The binder covers a surface of methylated-DNA--[protein]-cysteine S-methyltransferase where leucine-rich helices meet loops carrying both basic and acidic side chains. The structures and binding effects described here are inferred by computation, not observed.

Target sequence: MNFYQTVYALARQIPRGRVATYGQLALLAGSPRASRVVGGAMRRCPAGAGVPCHRVVGREGRLAPEGTFGPLDEQRLLLEAEGIEITPDRRVDLQKYRWDGTLKTE

The starting design, a nanobody of 122 residues: DVQLVESGGGLVQPGGSLRLSCAASGFISSISAMGWFRQAPGKEREFIGAIRVKTGKPFYAVSEKGRFTISRDNSKNTLYLQMNSLRPEDTAVYYCAARRSSDYGYEEFNYWGQGTLVTVSS

Predicted structure:
Amino acid sequence: MNFYQTVYALARQIPRGRVATYGQLALLAGSPRASRVVGGAMRRCPAGAGVPCHRVVGREGRLAPEGTFGPLDEQRLLLEAEGIEITPDRRVDLQKYRWDGTLKTE
Amino acid sequence: DVQLVESGGGLVQPGGSLRLSCAASGFISSISAMGWFRQAPGKEREFIGAIRVKTGKPFYAVSEKGRFTISRDNSKNTLYLQMNSLRPEDTAVYYCAARRSSDYGYEEFNYWGQGTLVTVSS
Repeated sequence: MNFYQTVYALARQIPRGRVATYGQLALLAGSPRASRVVGGAMRRCPAGAGVPCHRVVGREGRLAPEGTFGPLDEQRLLLEAEGIEITPDRRVDLQKYRWDGTLKTE
Repeated sequence: DVQLVESGGGLVQPGGSLRLSCAASGFISSISAMGWFRQAPGKEREFIGAIRVKTGKPFYAVSEKGRFTISRDNSKNTLYLQMNSLRPEDTAVYYCAARRSSDYGYEEFNYWGQGTLVTVSS
């Protein structure tokens, strides 16, 4: 499985109502210095594949720039639909919403 | 500040087992996680797994297939890595690391040991 496929598989394990950071996914993928590559994978998130790329945020809970997931700030809308509070400066409180990183067996 | 000292590395035959230790000292009351990384010659440092201090719950990189087990002795502030079924590909310098954070973030490790060499060779 290549690195992008690994990152998408990890993203699928983020529960609804939780978020993970780019660095957290890079760490879980075994490559802690690869957070920029994780960001690239999130920007290239395959449409229609069911990967919840909107649940991945940047350092300190920062959402991706508007336009990354579509023209209407879709990341914020999708996260709010999951019950996640977004600050006016487009951040998620990681103390409240960060996924614990526990991987499902099989 | 926090000091981390690894021990237990050495030469082991393929299929063998080895247990690494990491002693933490200094300002350890604020450590939120401790973990293991390794770096093989010519490769980037890779994450193996870590343990959350408050819960004692380990988590591992997705590539880890269950040959390695992380545990921690809270009374001694010592982190362990039990390595079984060792292969030549496991030859690397193994590093202990610690995260000092209240936000449960385990992706940014602030403190590092000097490493202990594990060589798996027939």

Numbering is sequential along each chain and follows no antibody scheme. At the start, the binder's framework residues Phe37 and Phe47 and its CDR3 residue Phe109 gather around target Leu27, while framework Val62 rests on target Leu10 and Leu103. In CDR2, Arg52 and Lys57 meet target Asp100. In CDR3, Glu107 and Glu108 form salt bridges with target Arg98 and Arg59, respectively. Each variant is made from, and compared with, the best design so far, called the working design.

## R52N and E108Y

R52N removes the CDR2 arginine that hydrogen-bonds to the backbone of target Asp100, and E108Y removes the CDR3 glutamate paired with target Arg59. With both in place, the target is predicted to be engaged far worse than by the starting design. No reliable pose emerges, so contacts cannot explain the loss.

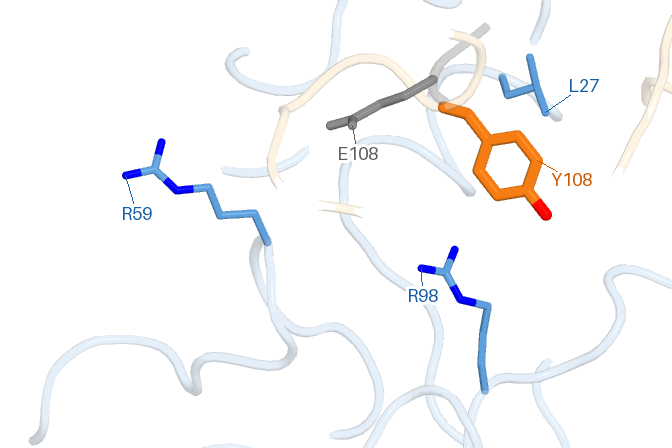
E108Y near target Leu27, Arg59 and Arg98, with the old side chain gray, the new one orange and target residues blue. These views use one predicted model apiece and draw its polar contacts as dashes; the discussion ignores those that don't recur across predictions.

## R99T and E108Y

E108Y again replaces the partner of target Arg59, now alongside R99T at a CDR3 position without steady contact. The modelled association seems to improve greatly, and this becomes the working design. Tyr108 lies against target Glu60, binder Ser102 gains contacts with target Leu94 and Arg98, and the backbone of binder Asp103 bonds to target Thr21. Some contacts with target Gly23 and Gly30 lapse. CDR3 probably settles into a better fit, though neither swap can take sole credit.

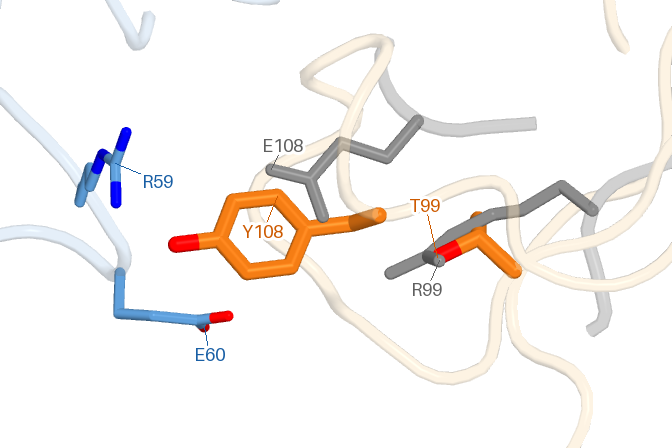
E108Y and R99T, with target Arg59 and Glu60.

## Y108S and N110S

Two CDR3 residues become serine: Tyr108, which leans on target Glu60, and Asn110, which has no steady partner. Scoring the pair suggests poorer predicted binding. Neither serine holds a contact, so the loss of the ring's packing surface is a plausible cause.

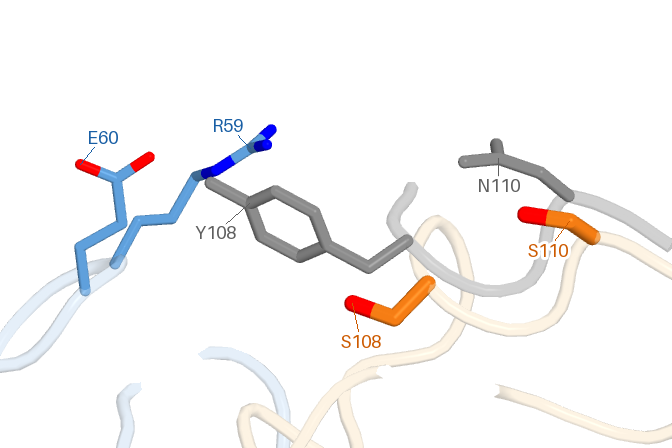
Y108S and N110S, with target Arg59 and Glu60.

## R52K and D103E

R52K changes an arginine now lying near the like charge of target Arg98. D103E lengthens a CDR3 aspartate that hydrogen-bonds to target Thr21 and the backbone of target Glu60. With these swaps, predicted engagement is far worse than in the working design. Lys52 has no steady contact, and Glu103 only grazes target Leu94 and Arg98. One extra methylene may be enough to misplace the hydrogen-bonding groups.

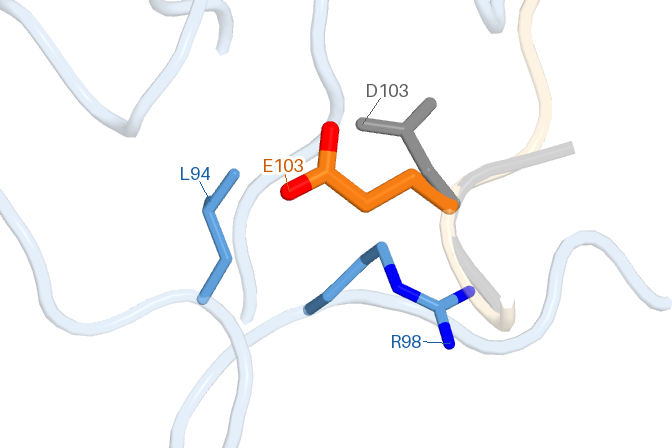
D103E with target Leu94 and Arg98, the old binder laid onto the new pose.

## R52D and Y104D

Aspartate replaces both binder Arg52, near target Arg98, and CDR3 Tyr104, which lies against that arginine and hydrogen-bonds to it. The computed association seems to deteriorate sharply. Asp52 finds no partner. Asp104 bonds to target Glu60 and Arg98, but binder Ser102 and Asp103 lose contacts, suggesting that the new bonds come at the expense of the loop's wider fit.

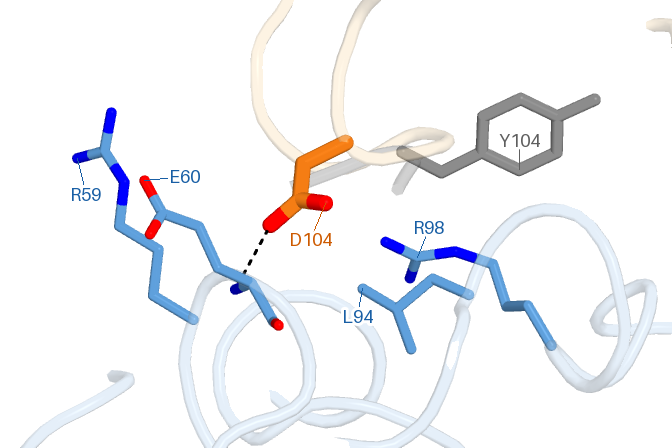
Y104D with target Arg59, Glu60, Leu94 and Arg98, the old binder laid onto the new pose.

## K57T and Y104N

K57T removes the CDR2 lysine paired with target Asp100, while Y104N puts a small amide where the ring meets target Arg98. Scoring predicts much poorer binding. The variant has no dependable pose, and the loss could reflect the missing salt bridge, the missing ring or both.

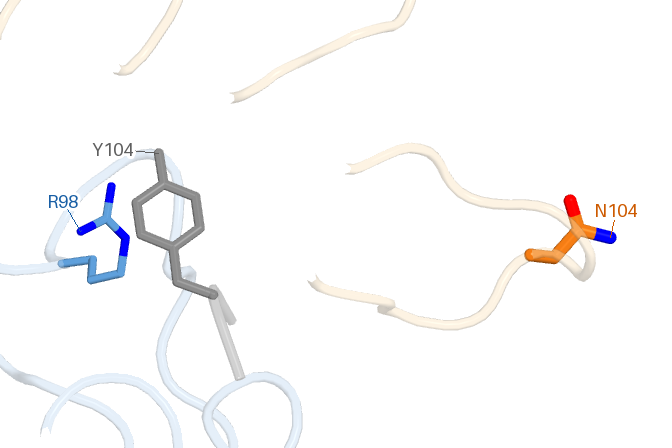
Y104N beside target Arg98, the variant laid onto the earlier design's pose.

## R52N and Y104R

R52N removes a positive charge near target Arg98, and Y104R introduces one in place of the tyrosine bonded to it. With both in place, the target is expected to be engaged far worse. The binder cannot be placed with confidence, so repulsion between Arg104 and target Arg98 remains a conjecture.

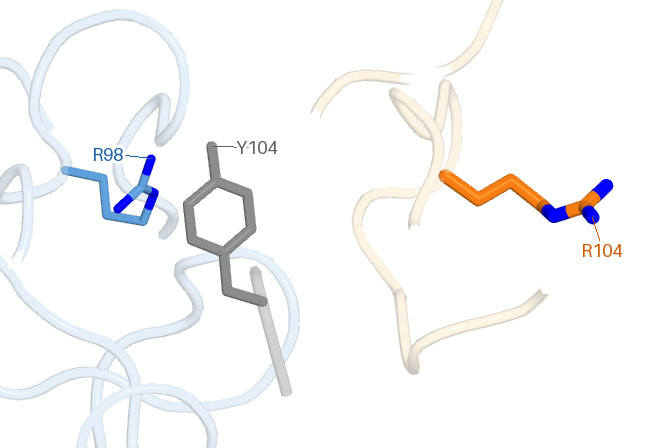
Y104R beside target Arg98, the variant laid onto the earlier design's pose.

## R52F and D103T

R52F makes the neighbour of target Arg98 aromatic, and D103T replaces the aspartate bonded to target Thr21 and Glu60. The modelled association seems to deteriorate greatly. Phe52 rests on target Asp100 and Thr103 on target Leu94 and Arg98, but the aspartate's hydrogen bonds vanish, as does that of binder Tyr104. The added packing apparently cannot replace these polar contacts.

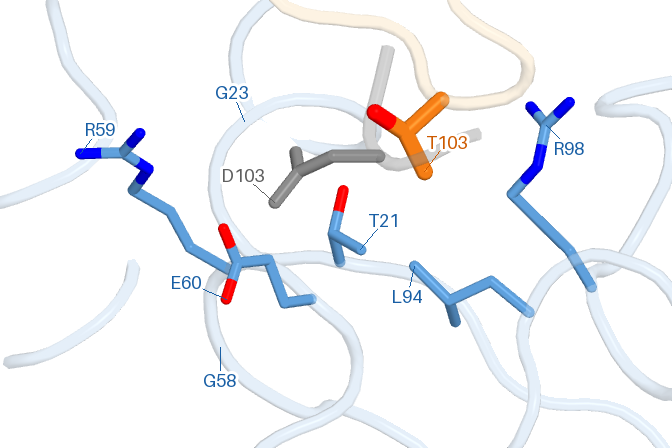
D103T among target Thr21, Arg59, Glu60, Leu94 and Arg98.

## F59H and E107W

F59H puts a more polar ring where CDR2 touches target Gly101. E107W puts a bulky indole in place of the CDR3 glutamate now paired with target Arg59. Scoring points to much poorer predicted binding. No trustworthy pose results, leaving lost charge pairing and crowding as unconfirmed explanations.

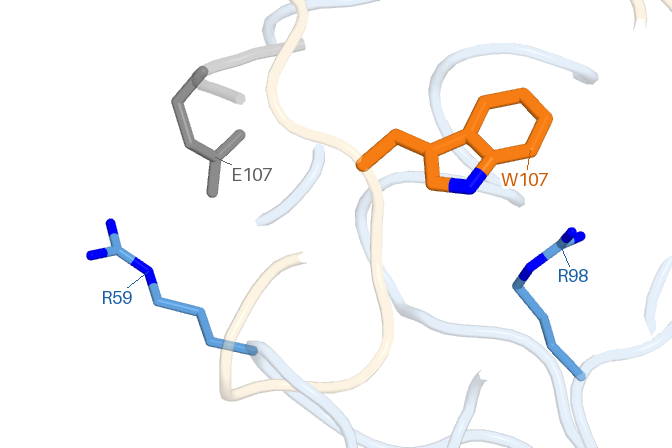
E107W with target Arg59 and Arg98, the variant laid onto the earlier design's pose.

## K57A and G105Q

K57A truncates the partner of target Asp100, and G105Q adds a side chain where CDR3 brushes target Gly23 and Gln24. With these swaps, the target is predicted to be engaged far worse. Ala57 holds no contact. Gln105 meets target Gly23, but binder Ser102, Asp103 and Tyr104 all give up interactions, so the loop may need glycine's small size or flexibility.

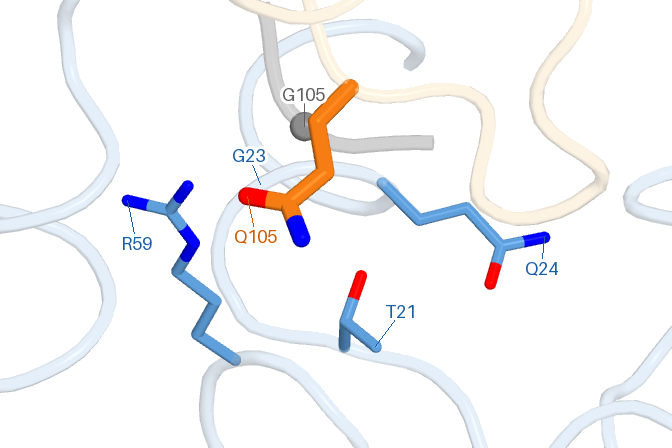
G105Q with target Thr21, Gly23, Gln24 and Arg59.

## I31L and V53W

I31L in CDR1 and V53W in CDR2 alter residues that have no steady contact with the target. The computed association seems to improve, and both swaps enter the working design. Neither new residue holds a contact either, although framework Glu44 gains a salt bridge with target Arg33. The benefit is presumably indirect, perhaps through loop shape or binder orientation.

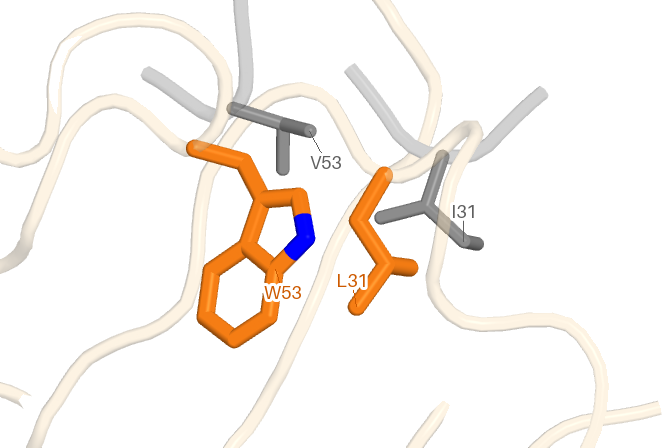
I31L and V53W, with no target residue close enough to be drawn.

## P58V and F59W

In CDR2, P58V replaces a proline that skims target Thr102, and F59W enlarges a ring now in light contact with target Leu28, Asp100 and Gly101. Scoring predicts much poorer binding. Val58 stays marginal, Trp59 presses on target Leu28 and Gly101, and binder Lys57 regains its salt bridge, while framework Phe37 leaves target Pro32. These mixed changes do not readily explain so large a loss.

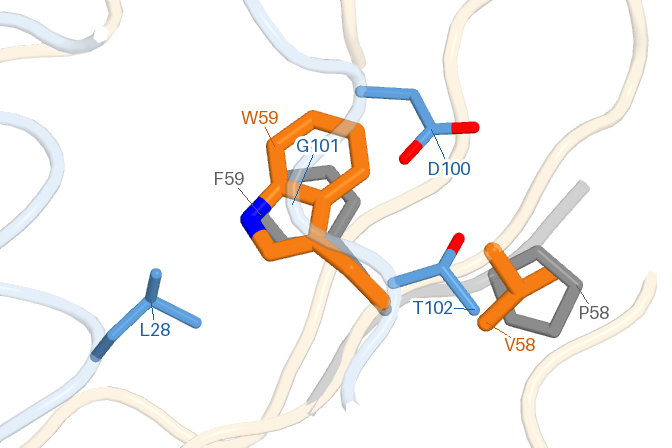
F59W and P58V, with target Leu28, Asp100, Gly101 and Thr102.

## Y106R and E107D

Y106R replaces a CDR3 tyrosine that covers target Pro32 and Arg33 and hydrogen-bonds to the latter. E107D shortens a glutamate now only just reaching target Arg59. With both in place, modelled engagement is far worse. Arg106 sits against target Arg33, and Asp107 has no steady partner. Binder Asp103 trades its bonds to target Thr21 for a salt bridge with target Arg59. Charge repulsion and a displaced loop probably outweigh the bonds gained elsewhere.

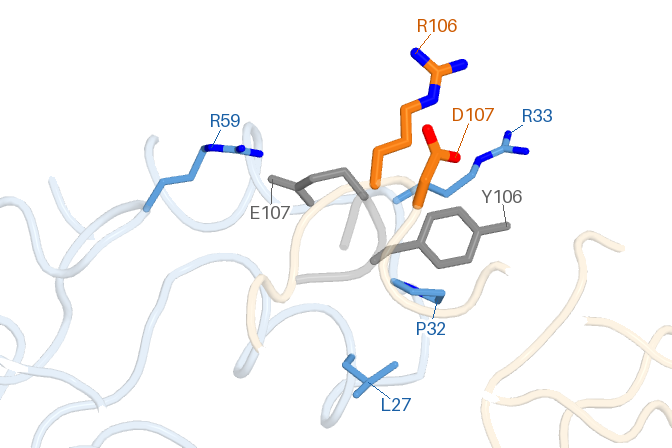
Y106R and E107D, with target Leu27, Pro32, Arg33 and Arg59.

## R52K and F59L

R52K replaces an arginine that now forms a salt bridge with target Asp100, and F59L removes the ring skimming target Leu28, Asp100 and Gly101. The predicted association seems to deteriorate sharply. Lys52 holds no contact, while Leu59 keeps the same light ones. The lost contact with target Asp100 is the visible change, but it need not be the cause.

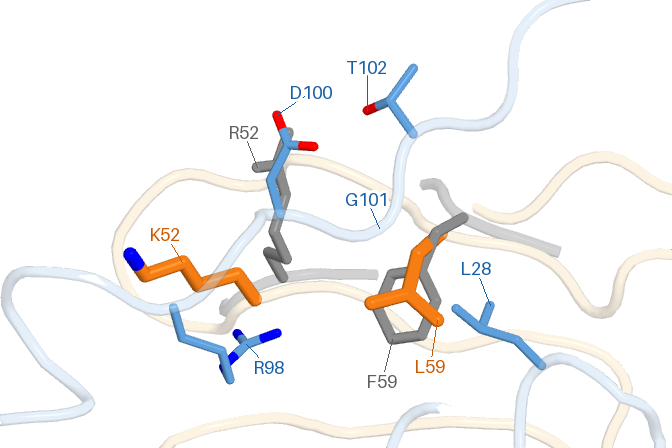
F59L and R52K, with target Leu28, Arg98, Asp100 and Gly101.

## S101N and Y106E

In CDR3, S101N enlarges a serine that grazes target Glu60, and Y106E substitutes an acid for the ring on target Pro32 and Arg33. Scoring suggests much poorer predicted binding. Asn101 has no steady contact. Glu106 pairs with target Arg33, but binder Glu44 loses that same partner, and binder Ser102 and Asp103 shed contacts. One salt bridge seems merely to replace another while the ring is forfeited.

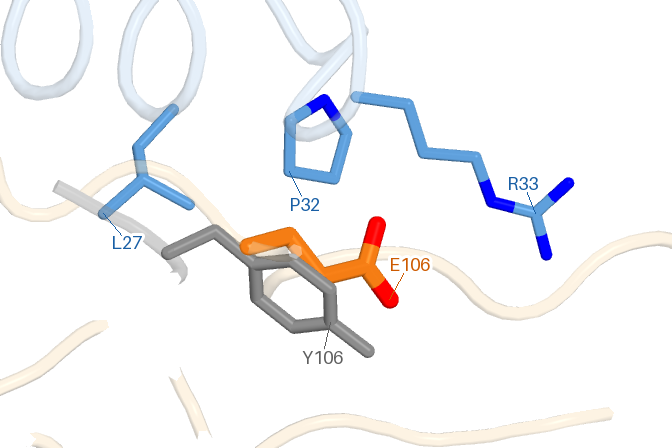
Y106E with target Leu27, Pro32 and Arg33.

## I28V and R52N

I28V trims a CDR1 residue without steady contact, and R52N removes the arginine paired with target Asp100. With these swaps, the target is predicted to be engaged better, and both join the working design. Val28 holds no contact and Asn52 only brushes target Arg98, so the contacts leave the gain unexplained. The arginine's salt bridge does, however, appear dispensable.

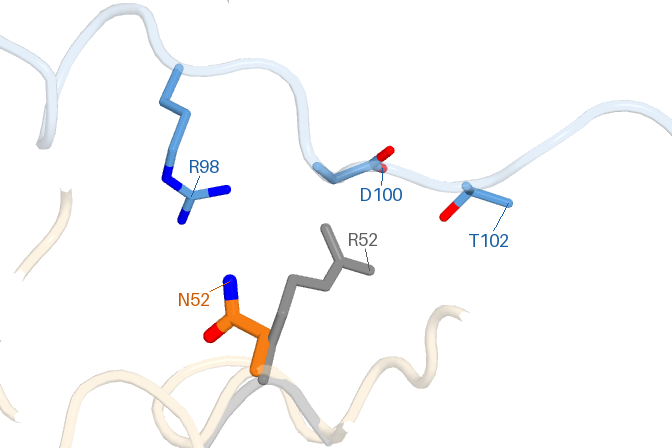
R52N with target Arg98, Asp100 and Thr102.

## Y104W and F109P

In CDR3, Y104W replaces the tyrosine that lies on target Gln24 and Arg98 and bonds to the latter, while F109P removes a ring from target Leu27. The modelled association seems to deteriorate greatly. Trp104 makes only glancing contacts and Pro109 no steady ones. Binder Tyr106 finds new partners, but binder Val62, Ser102 and Asp103 lose some of theirs, suggesting a rearranged loop that fits less well.

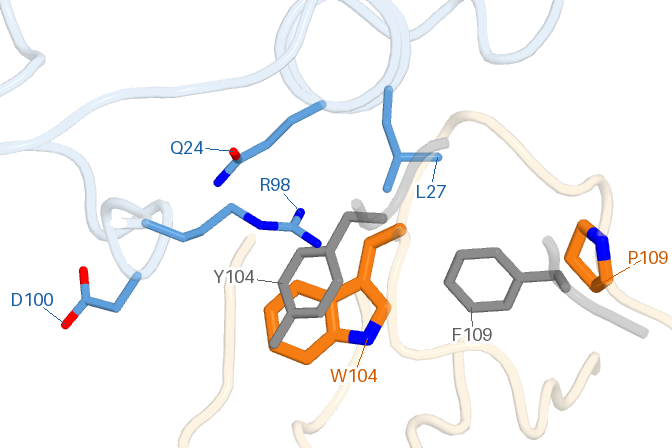
Y104W and F109P, with target Gln24, Leu27, Arg98 and Asp100.

## What the predictions favor

The best design overall is the working design formed by I28V and R52N, which also carries I31L, V53W, R99T and E108Y. It is predicted to bind far better than the start, through a confidently modelled interface.

Its sequence: DVQLVESGGGLVQPGGSLRLSCAASGFVSSLSAMGWFRQAPGKEREFIGAINWKTGKPFYAVSEKGRFTISRDNSKNTLYLQMNSLRPEDTAVYYCAATRSSDYGYEYFNYWGQGTLVTVSS

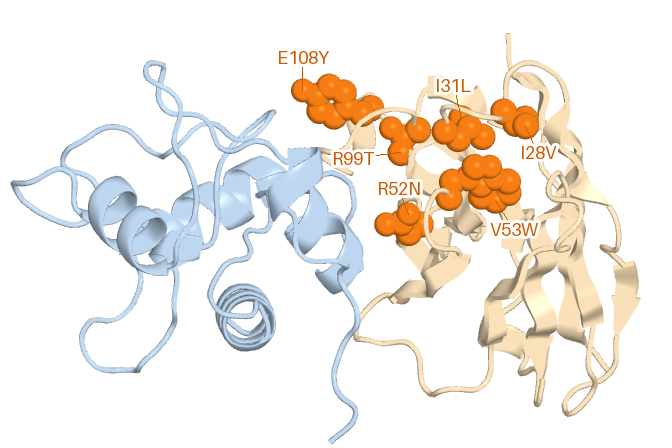
The final complex, with the target pale blue, the binder pale orange and side chains that differ from the start as orange spheres.

This design includes R52N and E108Y, the pair that fares so poorly when added alone to the start. A swap's value thus depends on its background, including positions that do not touch the target.

The predictions favor a hydrophobic base, with binder Phe37, Phe47 and Phe109 around target Leu27, binder Val62 against target Leu10, Ala29 and Leu103, and binder Phe59 on target Gly101. Framework Glu44 adds a salt bridge with target Arg33. The framework positions are never varied, so their roles rest on modelled contacts alone.

CDR3 carries the rest. The favored loop has Ser102 against target Leu94, a short aspartate at 103 bonded to target Thr21 and Glu60, glycine at 105, and glutamate at 107 facing target Arg59. Tyrosines at 104, 106 and 108 lie against target Arg98, Arg33 and Arg59, respectively, and the variants with acids at these positions rank far lower despite the complementary charge.

Because the swaps come in pairs, advice on single positions is tentative. The predictions nonetheless favor keeping these tyrosines, and avoiding both positive charges opposite the target's arginines and any swap that pulls binder Ser102 and Asp103 from their partners.